Designing an antibody Fv against ribosomal protein L32

The target is 50S ribosomal protein L32 from Verrucomicrobiae.

Target sequence: MATTQERNQNRSRPTKSNSERRKRQAVHRKRLVALGMDEAVVALMSSKDVRDKLKRPAKVAKEFADKK

Starting heavy and light chains, each numbered sequentially: VH: EVQLQQSGAELVKPGASVKLSCKASGYSFIYRAIHWVKQRPGQGLEWIGLIVPYNDTPYYNEKFKTRATLTVDKSSSTAYMQLSSLTSEDSAVYYCARPGVGPIPRLFAVWGTGTTVTVSS VL: QIVLTQSPALMAASPGEKVTITCSVSSSSSDSRFHWYQQKSETSPKPWIYGASNLVSGVPIRFSGSGSGTSYSLTISSLEAEDAATYYCQQSGVRTTTFGGGTKLEIK

Predicted starting complex, target first:
Amino acid sequence: MATTQERNQNRSRPTKSNSERRKRQAVHRKRLVALGMDEAVVALMSSKDVRDKLKRPAKVAKEFADKK
Amino acid sequence: EVQLQQSGAELVKPGASVKLSCKASGYSFIYRAIHWVKQRPGQGLEWIGLIVPYNDTPYYNEKFKTRATLTVDKSSSTAYMQLSSLTSEDSAVYYCARPGVGPIPRLFAVWGTGTTVTVSS
Amino acid sequence: QIVLTQSPALMAASPGEKVTITCSVSSSSSDSRFHWYQQKSETSPKPWIYGASNLVSGVPIRFSGSGSGTSYSLTISSLEAEDAATYYCQQSGVRTTTFGGGTKLEIK
């Protein structure tokens, strides 16, 4: 008696659209602003610079605090 | 601790230009915009524009775009506003201002003391 | 072009009275932020109320702010002599900002 296995065929997901990439970048930029960066500055930063800053969030928060 | 020190009063003739300065201290200068605000005697606040020192990028109120020029000198932590083709309508106090830190977006938390410009014949 | 209209432009009230100042905004979006400033003569404006309703540290609790979208108000529950000033509303986006024309509040 042969057992037939039925595979659950999940379709390949398409690669993420440009819209989805922009949404993720917007989330990253909002995180930098929440850490204390000026929105006007963050809007002009490259995607790479934004990701690089987010690798060190405690450093970012300290760097952008006002001096007492 | 955080301060915006503005240049002294200016007396200038119509048609001339003036360049006002705003020296920042107590924070990382390149990572916050400097805004400029005009106030005529006995009148309200009027936004001129902002400059982002990070890459020298200005944004202007359309009303001022043809006559105002915003610049920075990163080495001295100083923002400048140049205003050209002056008329009596330009007689005002000019403030620089900076947004605050933390989750309070776009609140002008720190203001300079203002520079009075008088345009007279 | 965003326009902020404050009302009234000028008012006088007696100590102890309730004062309400309004600001209407020609258009608003979810990215807009709304603030109030106090200015006394010969001085720079001071931040007063942020995000429409939050008092800046040191602002007396007799002040309150309310509103959303295109309609905002600042209220003083019981006027004090020291509250004589001009009050400005502000709406800002990331790269632009607009102030209202101001409300000058005088003590009778």
């Amino acid at each position: 008696m042969a057992t037939t296995q039925e595979r659950n065929q999940n379709r390949s997901r398409p690669t993420k659209s440009n819209s989805e990439r922009r949404k993720r970048q917007a989330v990253h930029r909002k995180r930098l602003v929440a850490l204390g960066m000026d929105e006007a500055v963050v809007a002009l930063m490259s995607s790479k610079d934004v990701r690089d800053k987010l690798k060190r969030p405690a450093k970012v928060a300290k760097e952008f605090a006002d001096k007492k | 601790e955080v301060q915006l020190q503005q240049s002294g009063a200016e007396l200038v003739k119509p048609g001339a230009s003036v360049k006002l300065s705003c020296k920042a201290s107590g924070y990382s200068f390149i990572y916050r915009a400097i805004h400029w605000v005009k106030q005529r005697p006995g009148q309200g606040l009027e936004w001129i524009g902002l400059i982002v020192p990070y890459n020298d990028t200005p944004y202007y109120n359309e009303k001022f775009k043809t006559r105002a020029t915003l610049t920075v000198d990163k080495s001295s932590s100083t923002a400048y506003m140049q205003l050209s083709s002056l008329t009596s309508e330009d007689s005002a106090v000019y403030y620089c201002a900076r947004p605050g830190v933390g989750p309070i977006p776009r609140l002008f938390a720190v203001w300079g003391t203002g520079t009075t410009v008088t345009v007279s014949s | 072009q965003i326009v902020l209209t404050q009302s009234p432009a000028l008012m006088a009230a007696s100590p102890g009275e309730k004062v309400t100042i309004t600001c209407s905004v020609s258009s608003s979006s979810s990215d807009s932020r709304f603030h109030w400033y106090q200015q006394k003569s010969e001085t720079s404006p001071k931040p007063w109320i942020y995000g429409a309703s939050n008092l800046v540290s040191g602002v007396p609790i007799r002040f309150s702010g309310s509103g959303s979208g295109t309609s905002y108000s600042l209220t003083i529950s019981s006027l004090e002599a020291e509250d004589a000033a001009t009050y400005y509303c502000q709406q800002s986006g990331v790269r632009t900002t607009t102030f209202g024309g101001g409300t000058k509040l005088e003590i009778k």

All structures and binding outcomes here are computed predictions, not measurements.

Design 1. In the starting Fv, light V94 rests against target E39 and light R95 grazes target A43. What do light V94I and R95F do together?

Result: The pair is predicted to be advantageous, and this design becomes the parent. Light I94 contacts target E39 and A40, while light F95 covers target A40, A43 and L44. Hydrophobic side chains probably suit this largely nonpolar helix face, though neither substitution can be credited alone.

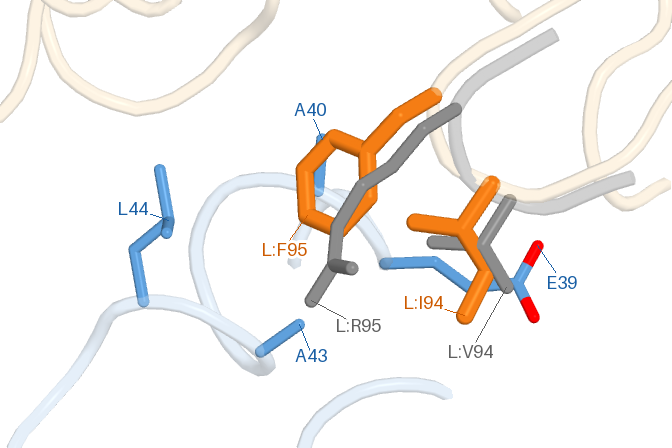
Light V94I and R95F, with old side chains gray, new ones orange, and target E39, A40, A43 and L44 blue. Throughout, dashed lines are the polar contacts of just the one model drawn; some don't hold up in repeat predictions, and the text doesn't count them.

Design 2. The backbone of heavy A33 hydrogen-bonds to target D38. How does heavy A33E fare?

Result: It is predicted to be tolerated, and the parent stays. The bond survives, and heavy E33 lies against target D38 despite their like charges. A new salt bridge from heavy R32 to that aspartate may offset the repulsion.

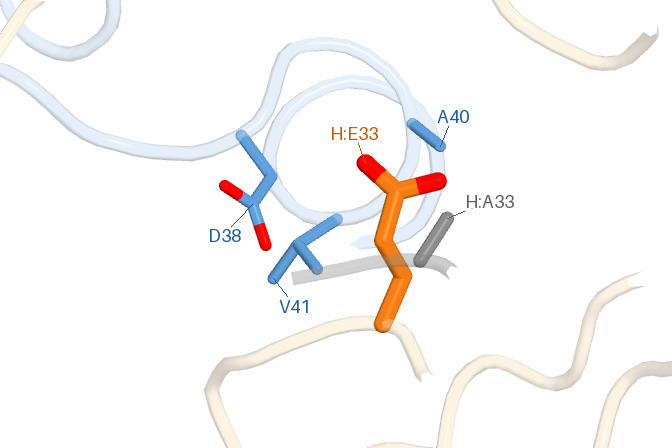
Heavy A33E with target D38, A40 and V41.

Design 3. Heavy Y27 only brushes target D66. What follows from heavy Y27H?

Result: The prediction is level with the parent, which is kept. Heavy H27 hydrogen-bonds to the backbone of target E63, but other contacts disappear, including the backbone bond between heavy G26 and target K67. Gains and losses may cancel.

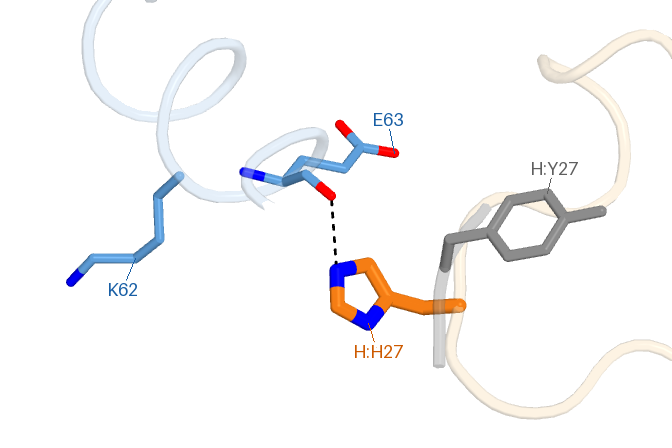
Heavy Y27H with target K62 and E63, the old binder overlaid on the new pose.

Design 4. Heavy Y31 sits against target M37 and F64, and heavy R98 forms a salt bridge with target D66. What happens with heavy Y31S and R98P?

Result: Little change in affinity is expected, and neither is adopted. Heavy S31 retains only target F64, and the salt bridge is gone. New packing of heavy V52 on target A40 and heavy V101 on target D38 may compensate.

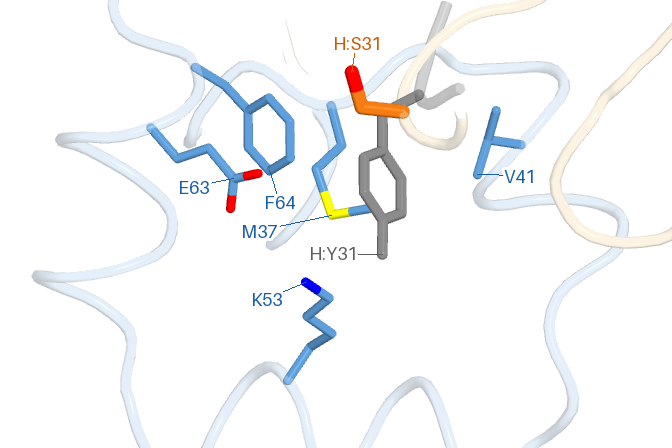
Heavy Y31S with target M37, V41, K53, E63 and F64.

Design 5. Heavy P99, in CDR-H3, makes marginal contact with target D38. What is the effect of heavy P99R?

Result: This substitution is expected to enhance affinity and joins the parent. Heavy R99 has no lasting contact with the target, so the contacts do not explain the gain.

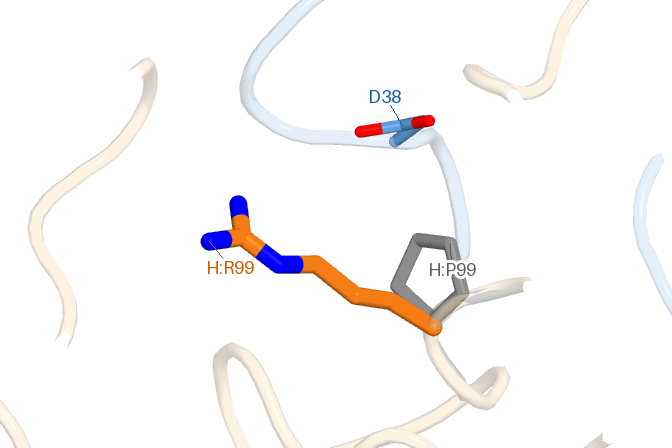
Heavy P99R with target D38.

Design 6. Heavy R106 packs against target E39 and forms a salt bridge with it, while light F95 covers target A40, A43 and L44. How do heavy R106G and light F95Y compare with the parent?

Result: They come out behind in the prediction and are dropped. Heavy G106 loses target E39, although light R33 now pairs with it, and both light Y95 and I94 lose target A40. The missing arginine or the added hydroxyl on a nonpolar patch could be responsible.

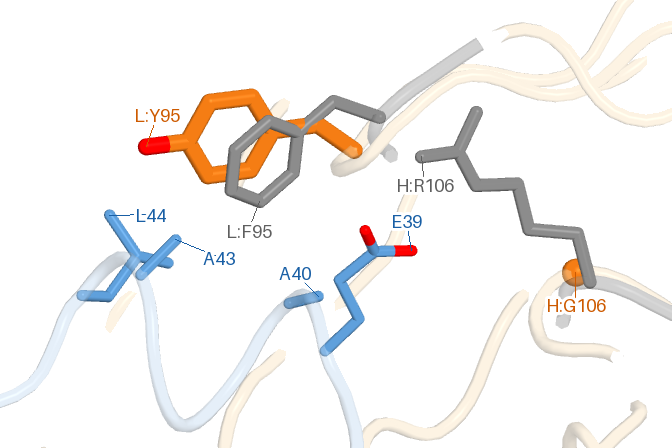
Light F95Y and heavy R106G with target E39, A40, A43 and L44.

Design 7. Heavy S28 grazes target E63, and heavy R106 pairs with target E39. What do heavy S28Y and R106K bring?

Result: The combination is predicted to be damaging, so the parent stands. Heavy Y28 reaches target E63 and K67, but heavy E1 loses its backbone bond to target K68. Heavy K106 keeps the salt bridge without arginine's packing. Charge alone may be insufficient there, or the tyrosine may disturb the target's tail.

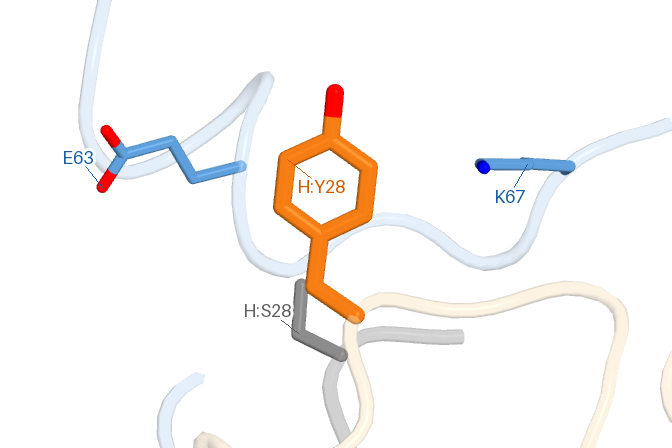
Heavy S28Y with target E63 and K67.

Design 8. Light I94 touches target E39 and A40. How does light I94L fare?

Result: Leucine is predicted to be tolerated but is not retained. It touches only target E39, suggesting that this position's contact with target A40 is dispensable.

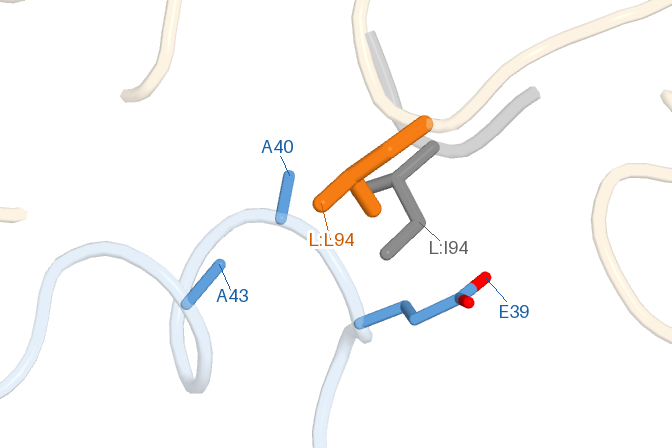
Light I94L with target E39, A40 and A43.

Design 9. Heavy I30 skims target V41, and heavy N55 skims target L44. What comes of heavy I30L and N55I?

Result: The design roughly ties in the prediction, leaving the parent in place. Heavy L30 makes no stable contact, while heavy I55 and Y59 settle against target L44. Heavy Y54 loses target V41 and M45, so one hydrophobic contact may simply replace another.

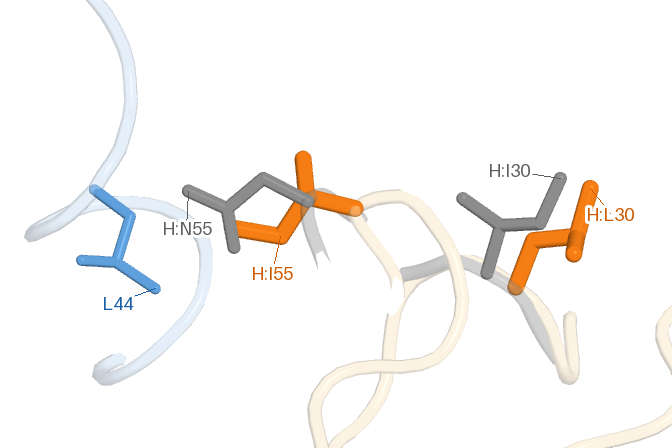
Heavy N55I and I30L with target L44.

Design 10. Light T97 has no persistent contact with the target. What does light T97S do?

Result: Predicted affinity is about the same, and the parent is kept. Serine also stays clear of the target, which is probably why removing a methyl group matters little.

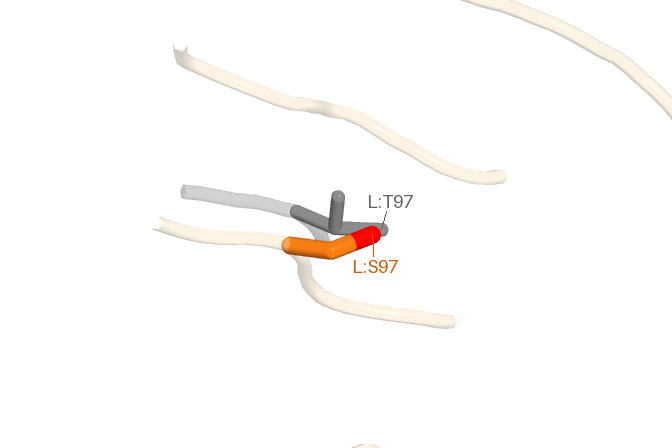
Light T97S, with no target residue near enough to draw.

Design 11. Heavy R32 hydrogen-bonds to the backbone of target G36 and F64, and heavy V101 leans on target D66. What happens with heavy R32L and V101N?

Result: Together they are expected to reduce affinity and are discarded. Heavy L32 lies against target D38 and F64, while heavy N101 hydrogen-bonds to target D66 and the F64 backbone. Leucine's inability to form side-chain hydrogen bonds is a plausible cost, though the asparagine or the lost bond from heavy G26 to target K67 may contribute.

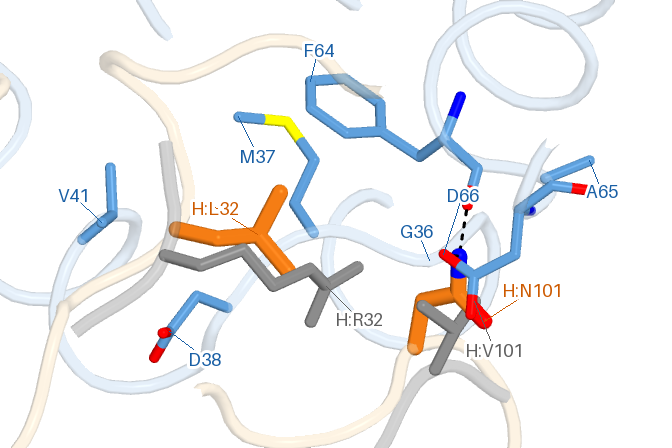
Heavy R32L and V101N with target G36, D38, F64, D66 and their neighbours.

Design 12. In the parent, heavy Y31 rests on target F64. What is the effect of heavy Y31I?

Result: Isoleucine comes out behind in the prediction, so tyrosine stays. Heavy I31 still touches target F64, and the contacts offer no clear explanation.

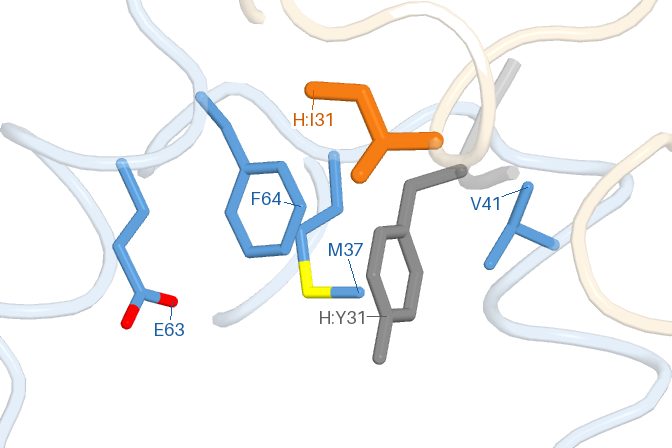
Heavy Y31I with target M37, V41, E63 and F64.

Design 13. Starting from the same contact between heavy Y31 and target F64, how does heavy Y31R fare?

Result: It is predicted to be damaging and is left out. Heavy R31 keeps target F64 and adds a salt bridge to target E63. However, heavy Y54 loses target V41 and M45, and heavy E1 loses its bond to target K68. These losses may outweigh the new charge pair.

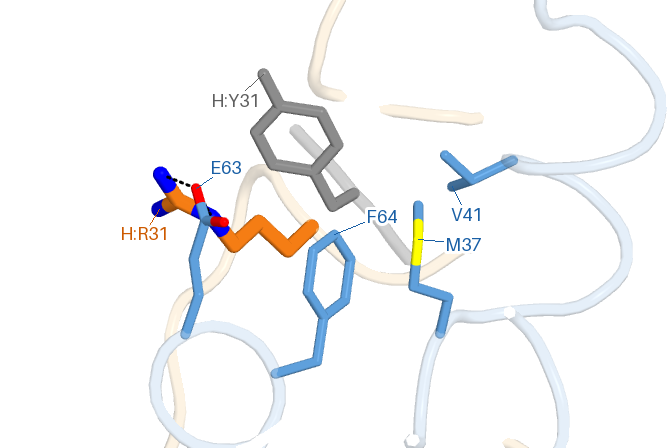
Heavy Y31R with target M37, V41, E63 and F64.

Design 14. Heavy V101 lies against target D66. What follows from heavy V101I?

Result: The substitution is predicted to be tolerated, with no change of parent. The longer side chain also reaches target A65, but extra contact with this loop seems to add little.

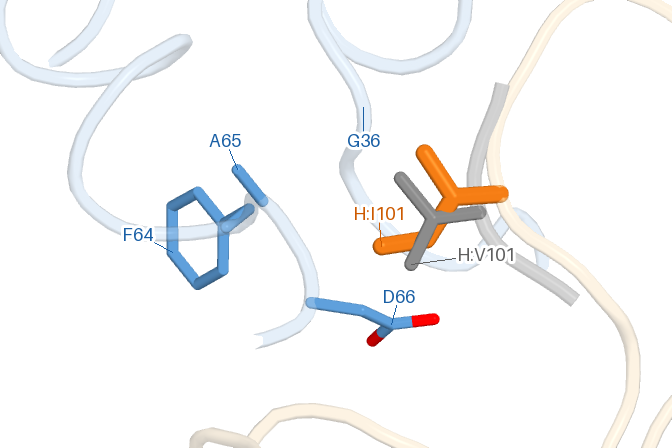
Heavy V101I with target G36, F64, A65 and D66.

Design 15. Heavy A33 bonds through its backbone to target D38, and light I94 contacts target E39 and A40. What do heavy A33Y and light I94H do?

Result: They come out far behind in the prediction and are rejected. The complex cannot be modelled reliably, so new contacts are unknown. Since glutamate and leucine are tolerated at these respective positions, a rigid ring may fit poorly at one or both.

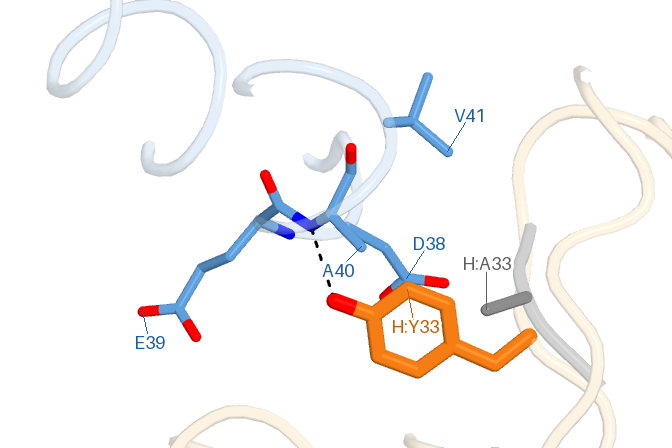
Heavy A33Y with target D38, E39, A40 and V41.

Design 16. Heavy R32 hydrogen-bonds to the backbone of target G36 and F64. How does heavy R32Q compare?

Result: Glutamine is expected to enhance affinity and is carried into the parent. Heavy Q32 bonds to the backbone of target G36 and D38 and packs against the latter. Heavy Y31 gains a backbone bond to target D38 and a hydrogen bond to target K53. A shorter polar side chain probably lets CDR-H1 fit more snugly while still hydrogen-bonding, as leucine's cannot.

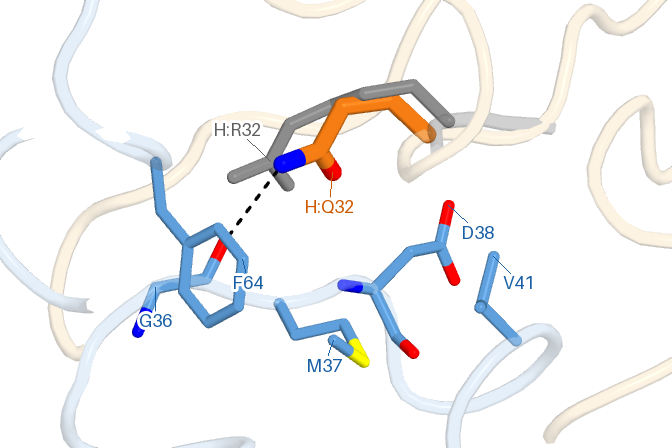
Heavy R32Q with target G36, M37, D38, V41 and F64.

Design 17. Heavy S28 now hydrogen-bonds to the backbone of target E63. What does heavy S28T do?

Result: It is predicted to be tolerated, and the parent remains. Threonine keeps the bond, presumably because it also carries a hydroxyl.

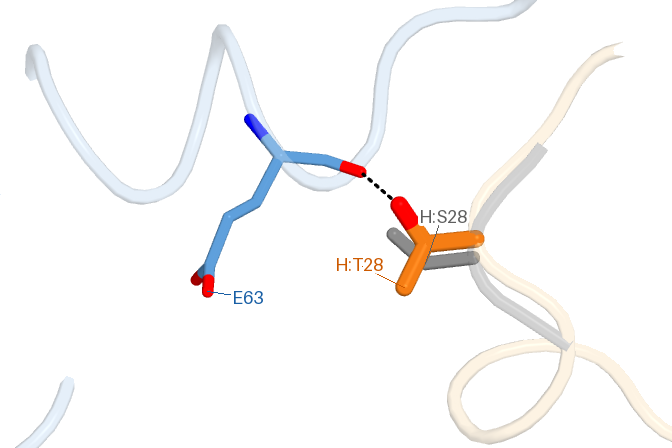
Heavy S28T with target E63.

The best overall is design 16, carrying light V94I and R95F with heavy P99R and R32Q. It comes out far ahead of the starting Fv in the prediction, with a confidently modelled interface.

Final sequences: VH: EVQLQQSGAELVKPGASVKLSCKASGYSFIYQAIHWVKQRPGQGLEWIGLIVPYNDTPYYNEKFKTRATLTVDKSSSTAYMQLSSLTSEDSAVYYCARRGVGPIPRLFAVWGTGTTVTVSS VL: QIVLTQSPALMAASPGEKVTITCSVSSSSSDSRFHWYQQKSETSPKPWIYGASNLVSGVPIRFSGSGSGTSYSLTISSLEAEDAATYYCQQSGIFTTTFGGGTKLEIK

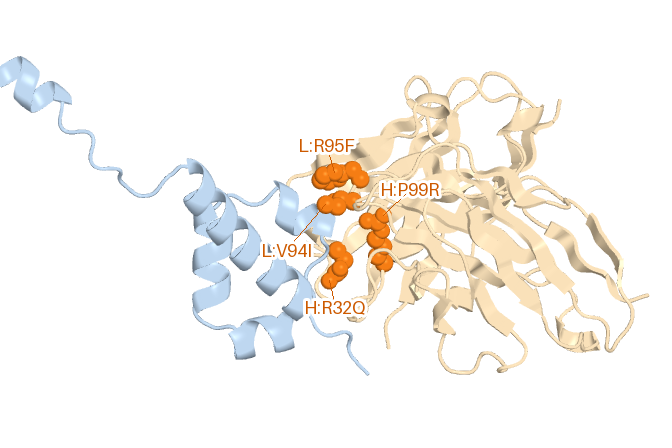
The final complex, with the target pale blue, the binder pale orange and the side chains that differ from the start as orange spheres.

Against this target, the predictions favor hydrophobic side chains on the helix face around target A40, A43 and L44: isoleucine or leucine at light 94 with phenylalanine at light 95, while heavy V52 and Y54 cover the adjoining surface. Beside target G36 to D38, they favor glutamine at heavy 32 and backbone bonds from heavy Y31 and A33. They also favor arginine at heavy 99, for unclear reasons. The best design keeps heavy R106 paired with target E39 and heavy R98 with target D66, though the latter bridge appears expendable.

The predictions argue against isoleucine or arginine at heavy 31, although serine there is tolerated alongside heavy R98P. They also disfavor heavy R32L with V101N, both pairs that replace heavy R106, and above all heavy A33Y with light I94H.